Side-chain replacements in a minibinder against Cutibacterium lipoprotein LpqE

The target was lipoprotein LpqE from Cutibacterium.

Target sequence: MIDRRRMTAVFAAIGVFALAACGSDPKVLTSYTPAAGVSGSSDTVKVQNLVLINGDGLARVSAAVVSRSDDTVVGITGQPLKPDNSLSGQSFAVKTVDVKLPAQTSVDLTQSNLQAPVEGLSDGLLAKVTITFAHSAPIILNAPVVPSTHPDFEKHAPSASAQS

Starting binder sequence: SEEEIRKIRKELEEEFKRLSKETGKPIKVKMFFFELRNGQLLIIARLEAKSIKDLEEMASKAKNEIAKSFLEQAIDFLN

Modelled complex:
Amino acid sequence: MIDRRRMTAVFAAIGVFALAACGSDPKVLTSYTPAAGVSGSSDTVKVQNLVLINGDGLARVSAAVVSRSDDTVVGITGQPLKPDNSLSGQSFAVKTVDVKLPAQTSVDLTQSNLQAPVEGLSDGLLAKVTITFAHSAPIILNAPVVPSTHPDFEKHAPSASAQS
Amino acid sequence: SEEEIRKIRKELEEEFKRLSKETGKPIKVKMFFFELRNGQLLIIARLEAKSIKDLEEMASKAKNEIAKSFLEQAIDFLN
């Protein structure tokens, strides 16, 4: 439990219910169809809301992460998936990843400007993303690819100046 | 469809407003809707509240199942 004077509980996302709709009924996606690609965990680390924000040959990583013990995110790599979820395009990697995860503290990777040049990444498809840690097993997710022009992600669109 | 997404968004926004009024606790909610190419609708919600206990109270009073699920997932993530 975090001291209420020091905490605004920052969010964790999520998820989605896929609902089979007839006609004009609303569709709600479960996190399980994109769930293997949106949220995942190991014994010590939870990742939620992993998406890639795609714009003009760059992808920016958005996710929330919490670790039970002190750790560090040390790598993020990925590869685009075709509609049948086979691998496609070229693999990509965020060049430098050194994001501290203090024990039992939610960390918003969206704020860490983690981005990579990409080829073959298409909005509305998935990418196989591997997140590696200094002291924990890697987490592999099929992350949805979303357009950087979407209003909720526009502030976090990838930027060529941040890449360098 | 866009009309269906607008209806779901409005229902969820109204539910979180109702939960905030009923509990007397603030909550900030941002939602992202995106239709994947396989026809599924991705809904991502960012919730911002002062404590996990506030989220738990709201989850216990939630009437909309999607909103309840978002609150429960946020609680699980933060625990």

All structures and binding changes here came from computational prediction, and none was measured.

Round 1 put arginine in place of Phe32, on the binder's first strand, and the predicted interaction gained strength over the starting design. Both side chains lay against target Asp152 and Phe153. The pose shifted, bringing binder Ile44 against target Phe153 and binder Gln73 against target Tyr32. A positive charge plausibly suited the acidic Asp152 better than a phenyl ring did, while arginine's long stem could still cover Phe153. This variant became the baseline, the design on which the next replacement was made.

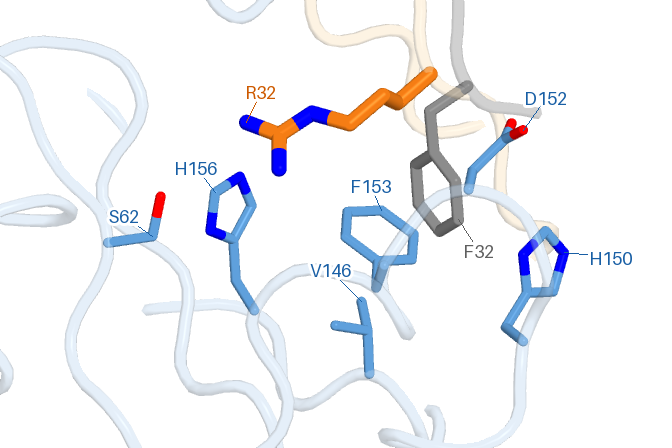
Arginine (orange) in place of binder Phe32 (gray), with target residues including Ser62, Asp152 and Phe153 in blue. Here and below, any dashes link polar atoms that lie close in one sampled model; the text counts only contacts that most of the models share.

Round 2 tried asparagine in place of Arg46, on the binder's second strand, and predicted binding improved. The arginine had rested on target Val10, whereas the asparagine only grazed Val10, Phe11, Ala12 and Asn49. The binder moved again, and its Gln73 left target Tyr32. These lighter contacts did not explain the gain, although a small polar residue may have been easier to accommodate than a long charged one. Asn46 joined Arg32 in the baseline.

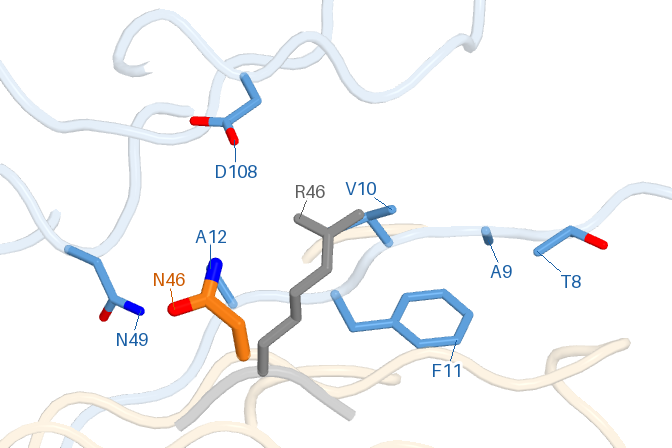
Asparagine in place of binder Arg46, shown with target Val10, Phe11, Ala12 and Asn49.

In round 3, leucine in place of Ile44, also on the second strand, made for a better binder in the prediction. Leucine touched the same target residues as isoleucine: Asn49, Val51 and Phe153. The gain came despite a shift that separated binder Gln40 from target Val16 and took target Phe17 away from both binder Ile43 and a backbone hydrogen bond with binder Leu41. Leucine branches farther from the backbone, which may have fitted this largely hydrophobic patch more comfortably. Leu44 was carried forward.

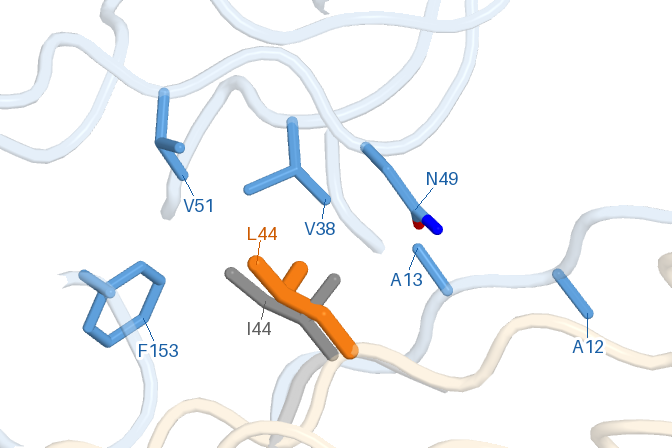
Leucine in place of binder Ile44, shown with target Asn49, Val51 and Phe153.

With threonine in place of Lys7 in round 4, the modelled binder engaged the target about as well as the baseline did. Neither residue, on the binder's first helix, made a lasting target contact. The pose moved, but the lysine's charge apparently contributed little, and the baseline stayed as it was.

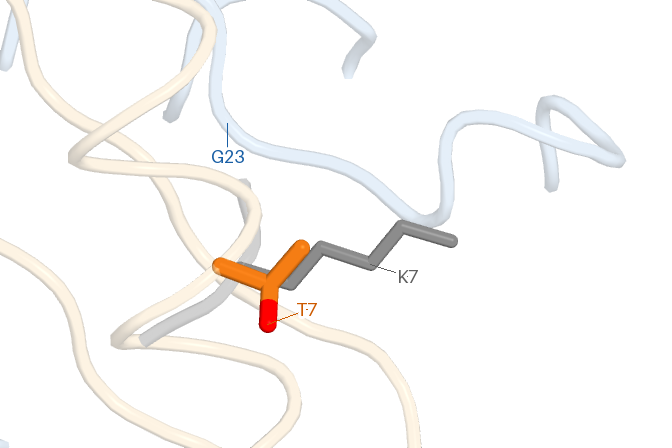
Threonine in place of binder Lys7, shown with target Gly23.

With valine in place of Asn46 in round 5, the design was predicted to rank below the baseline as a binder. In the baseline, Asn46 had by now settled against target Phe11, while valine only brushed Phe11 and Ala12. Valine usually suits a strand, but its rigid, branched shape may have kept it from making that contact. Since arginine had also fared worse, a compact polar side chain seemed the better fit, and Asn46 stayed.

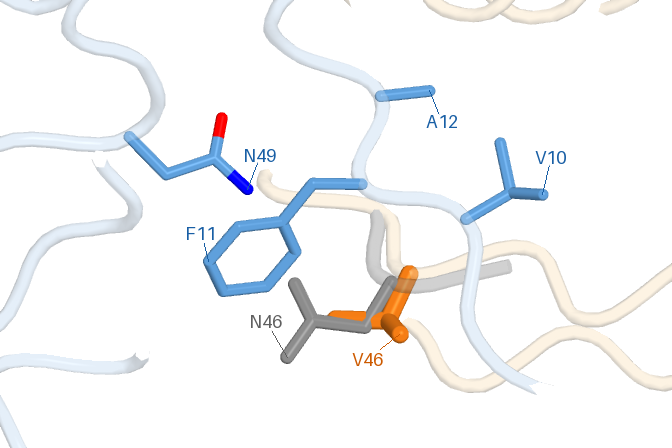
Valine in place of binder Asn46, shown with target Val10, Phe11, Ala12 and Asn49.

Round 6 put serine in place of Lys7, and the computed interaction kept roughly the strength of the baseline. The binder shifted, but serine, like lysine and threonine, found no steady partner on the target, so there was probably little to gain or lose. The replacement was not kept.

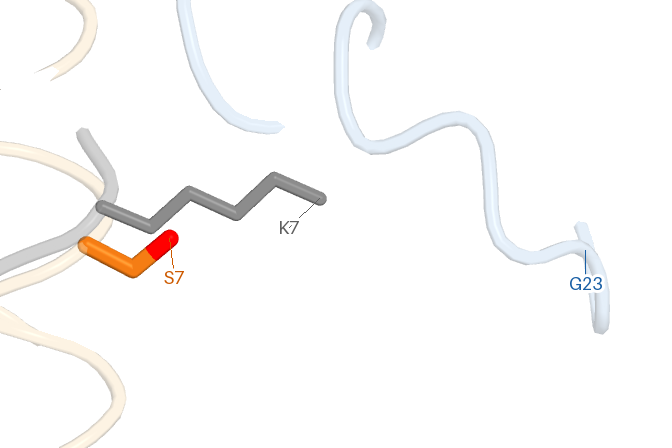
Serine in place of binder Lys7, shown with target Gly23.

Round 7 tried tryptophan in place of Leu78, on the binder's third helix, and predicted binding was impaired. Leucine had leaned on target Val10, whereas tryptophan lay against target Ser106. Elsewhere, binder Phe34 lost touch with target Phe153. The bulky ring seemed to trade a well-matched aliphatic contact for a small polar neighbour, and it may have disturbed packing farther away. Leu78 was retained.

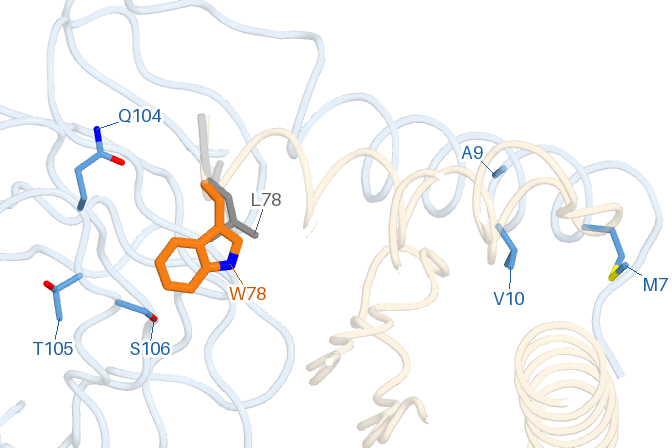
Tryptophan in place of binder Leu78, shown with target Val10, Gln104 and Ser106.

In round 8, asparagine in place of Leu44 made for a far worse predicted binder. Leucine had nestled among target Asn49, Val51 and Phe153, but the variant could not be placed reliably on the target, so its contacts were unknown. Asparagine is close to leucine in size, which pointed to polarity as the problem: burying an amide is costly unless its hydrogen bonds are satisfied. The baseline kept Leu44.

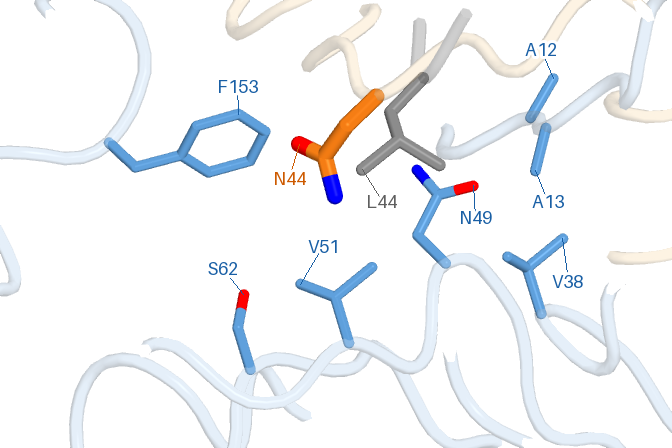
Asparagine in place of binder Leu44, laid onto the baseline pose, with target Asn49, Val51 and Phe153.

With histidine in place of Leu44 in round 9, the target was predicted to be engaged far worse than by the baseline. Again no trustworthy bound arrangement emerged. A flat, polar ring was presumably a poor substitute for leucine against target Val51 and Phe153. Taken with isoleucine and asparagine, this suggested that the site needed a nonpolar side chain first, with shape refining the fit. Leu44 stayed.

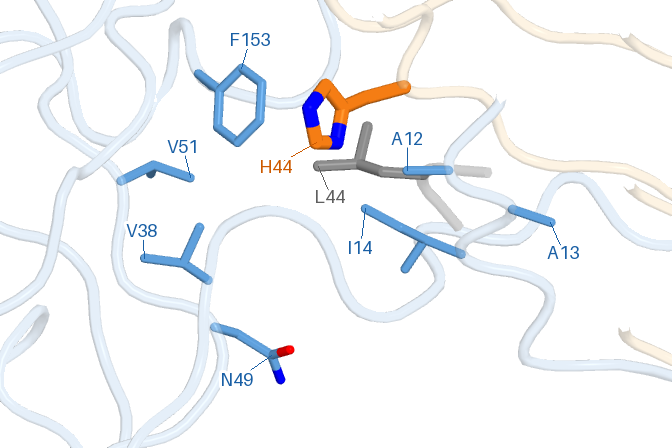
Histidine in place of binder Leu44, shown with target Val38, Asn49, Val51 and Phe153.

With histidine in place of Lys7 in round 10, the design was expected to rank alongside the baseline as a binder. The pose changed, but the ring made no more lasting contact with the target than lysine had, consistent with a position outside the interface. Lys7 remained.

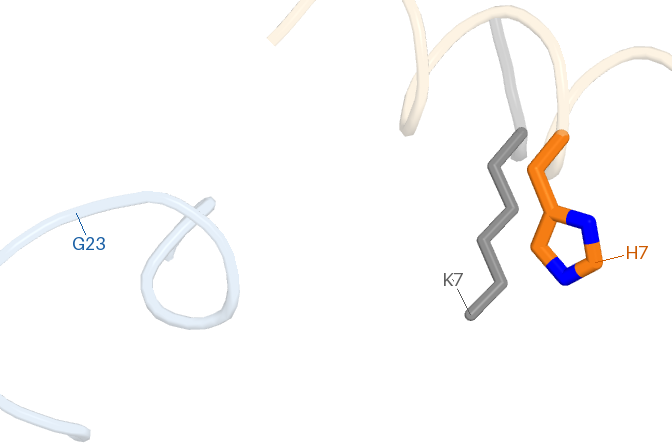
Histidine in place of binder Lys7, shown with target Gly23.

Round 11 put glutamate in place of Phe34, on the binder's first strand, and the predicted interaction lost a great deal of strength against the baseline. The phenyl ring had fitted against target Gly124, Val146, Pro147, His150 and Phe153, while the glutamate variant gave no dependable pose. The replacement probably both removed a broad packing surface and pushed a charge toward a mostly nonpolar patch. Phe34 was kept.

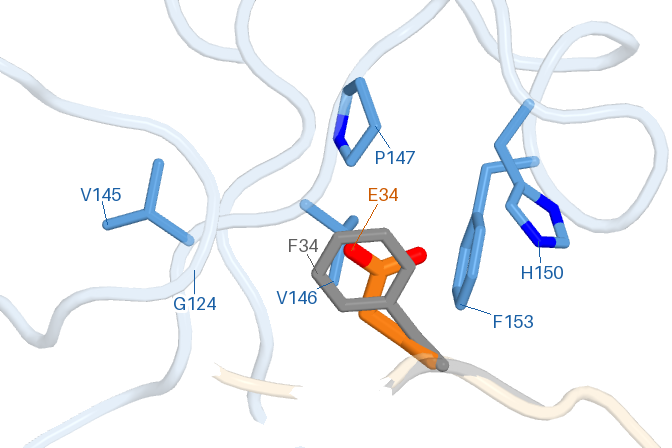
Glutamate in place of binder Phe34, laid onto the baseline pose, with target Gly124, Val146, Pro147, His150 and Phe153.

Round 12 tried tryptophan in place of Ile43, on the binder's second strand, and modelled binding was essentially unchanged. Isoleucine had touched target Val16 and shared a backbone hydrogen bond with target Ile14. In the shifted pose, tryptophan lay over Gly15 and Val16, the backbone bond moved to Gly15, and binder Phe70 parted from target Ile14. Backbone pairing does not require one particular side chain, which may explain the tolerance. The baseline was left alone.

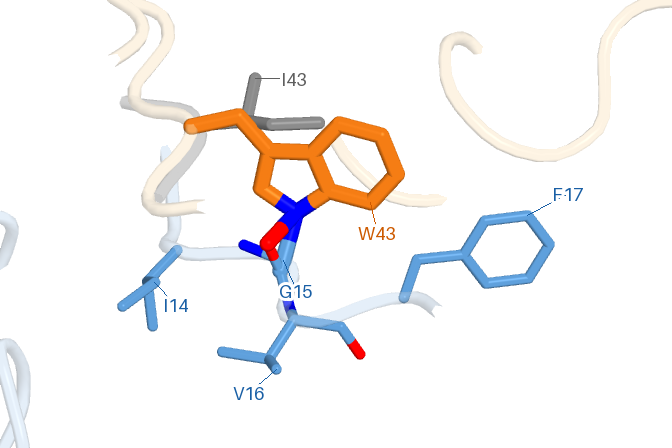
Tryptophan in place of binder Ile43, shown with target Ile14, Gly15, Val16 and Phe17.

In round 13, lysine in place of Leu78 made for a binder of about the same predicted strength. The side chain's contact moved from target Val10 to Phe11, and as the pose adjusted, binder Ile52 reached target Phe11 and binder Phe70 reached target Gly15. Lysine's slim, flexible hydrocarbon stem could perhaps stand in for leucine in a way that tryptophan's rigid ring could not. It was not carried forward.

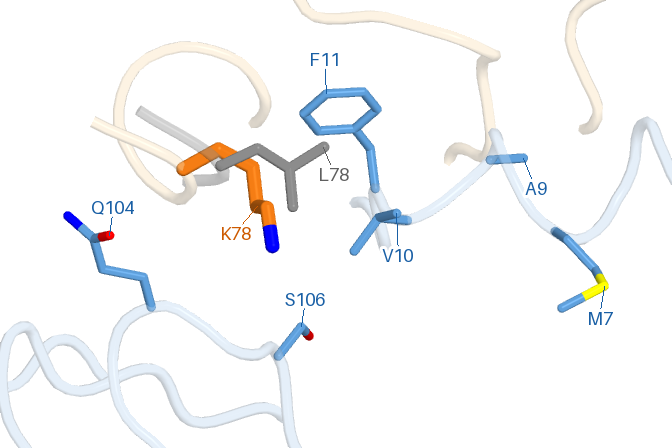
Lysine in place of binder Leu78, shown with target Val10, Phe11 and Ser106.

With asparagine in place of Phe70 in round 14, the target was engaged about as well as by the baseline, according to the prediction. From the binder's third helix, phenylalanine had covered target Ala12 and Ile14, whereas asparagine scarcely reached Ile14. Meanwhile, binder Ile43 and Ile66 met target Phe17, and binder Leu47 formed a backbone hydrogen bond with target Phe11. Those gains may have offset the missing ring. Phe70 stayed in the baseline.

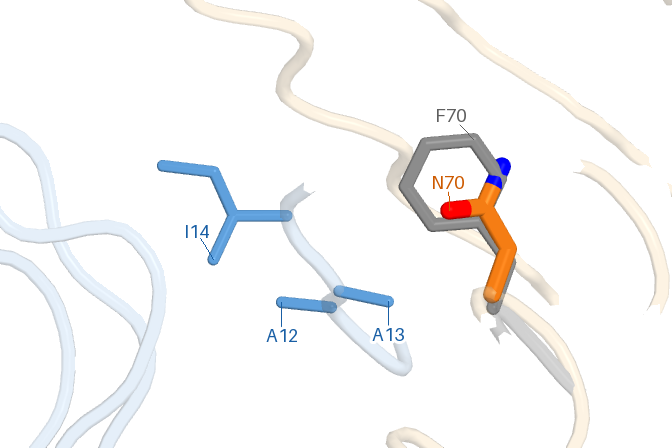
Asparagine in place of binder Phe70, shown with target Ala12, Ala13 and Ile14.

With leucine in place of Phe33 in round 15, the design was predicted to rank level with the baseline. This first-strand residue bonded to target His150 and Asp152 through its backbone, and leucine preserved those hydrogen bonds, although a shift took binder Phe70 off target Ile14. Unlike the neighbouring binder Phe34, the position seemed to contribute mainly through its main chain. The replacement was not adopted.

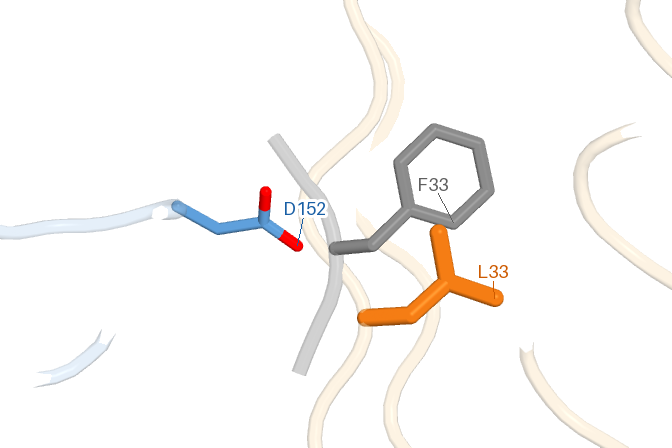
Leucine in place of binder Phe33, shown with target Asp152.

The best design overall was the baseline from round 3, which combined Arg32, Asn46 and Leu44. It was predicted to bind far better than the starting design, and its interface was modelled with confidence.

Final binder sequence: SEEEIRKIRKELEEEFKRLSKETGKPIKVKMRFFELRNGQLLILANLEAKSIKDLEEMASKAKNEIAKSFLEQAIDFLN

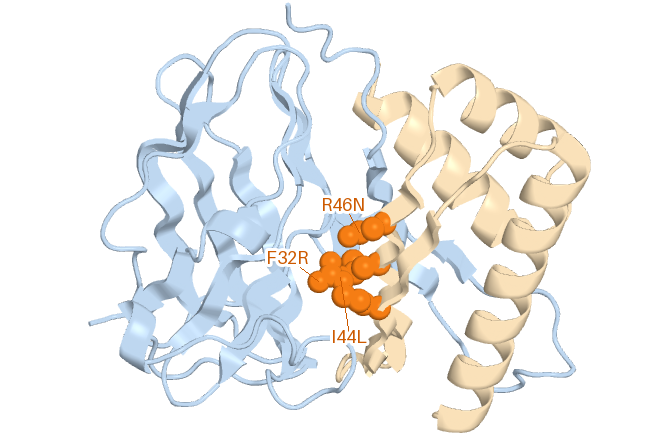
The final complex, with LpqE in pale blue, the binder in pale orange and the replaced side chains Arg32, Leu44 and Asn46 as orange spheres.

Above all, the predictions favored hydrophobic side chains at binder positions 34 and 44, both against target Phe153. Phenylalanine at 34 also covered target Val146 and Pro147, and leucine at 44 did better than isoleucine beside target Asn49 and Val51. At binder position 32 they favored arginine, which lay along target Asp152 and, in the final complex, hydrogen-bonded to target Ser62. At 46 they preferred a compact, polar asparagine next to target Phe11.

Other contacts in the final model went untested. Binder Arg9 formed a salt bridge with target Asp152, binder Arg37 bonded to the backbone of target Asp123 and Gly124, and binder Phe77 sat against target Lys46, Gln48 and Ala64 through Val66. Binder positions 7, 33, 43 and 70 accepted the replacements tried without predicted gain, and 78 took leucine or lysine. The predictions argued against tryptophan at 78 and valine or arginine at 46, and most strongly against polar residues at 44 or a negative charge at 34.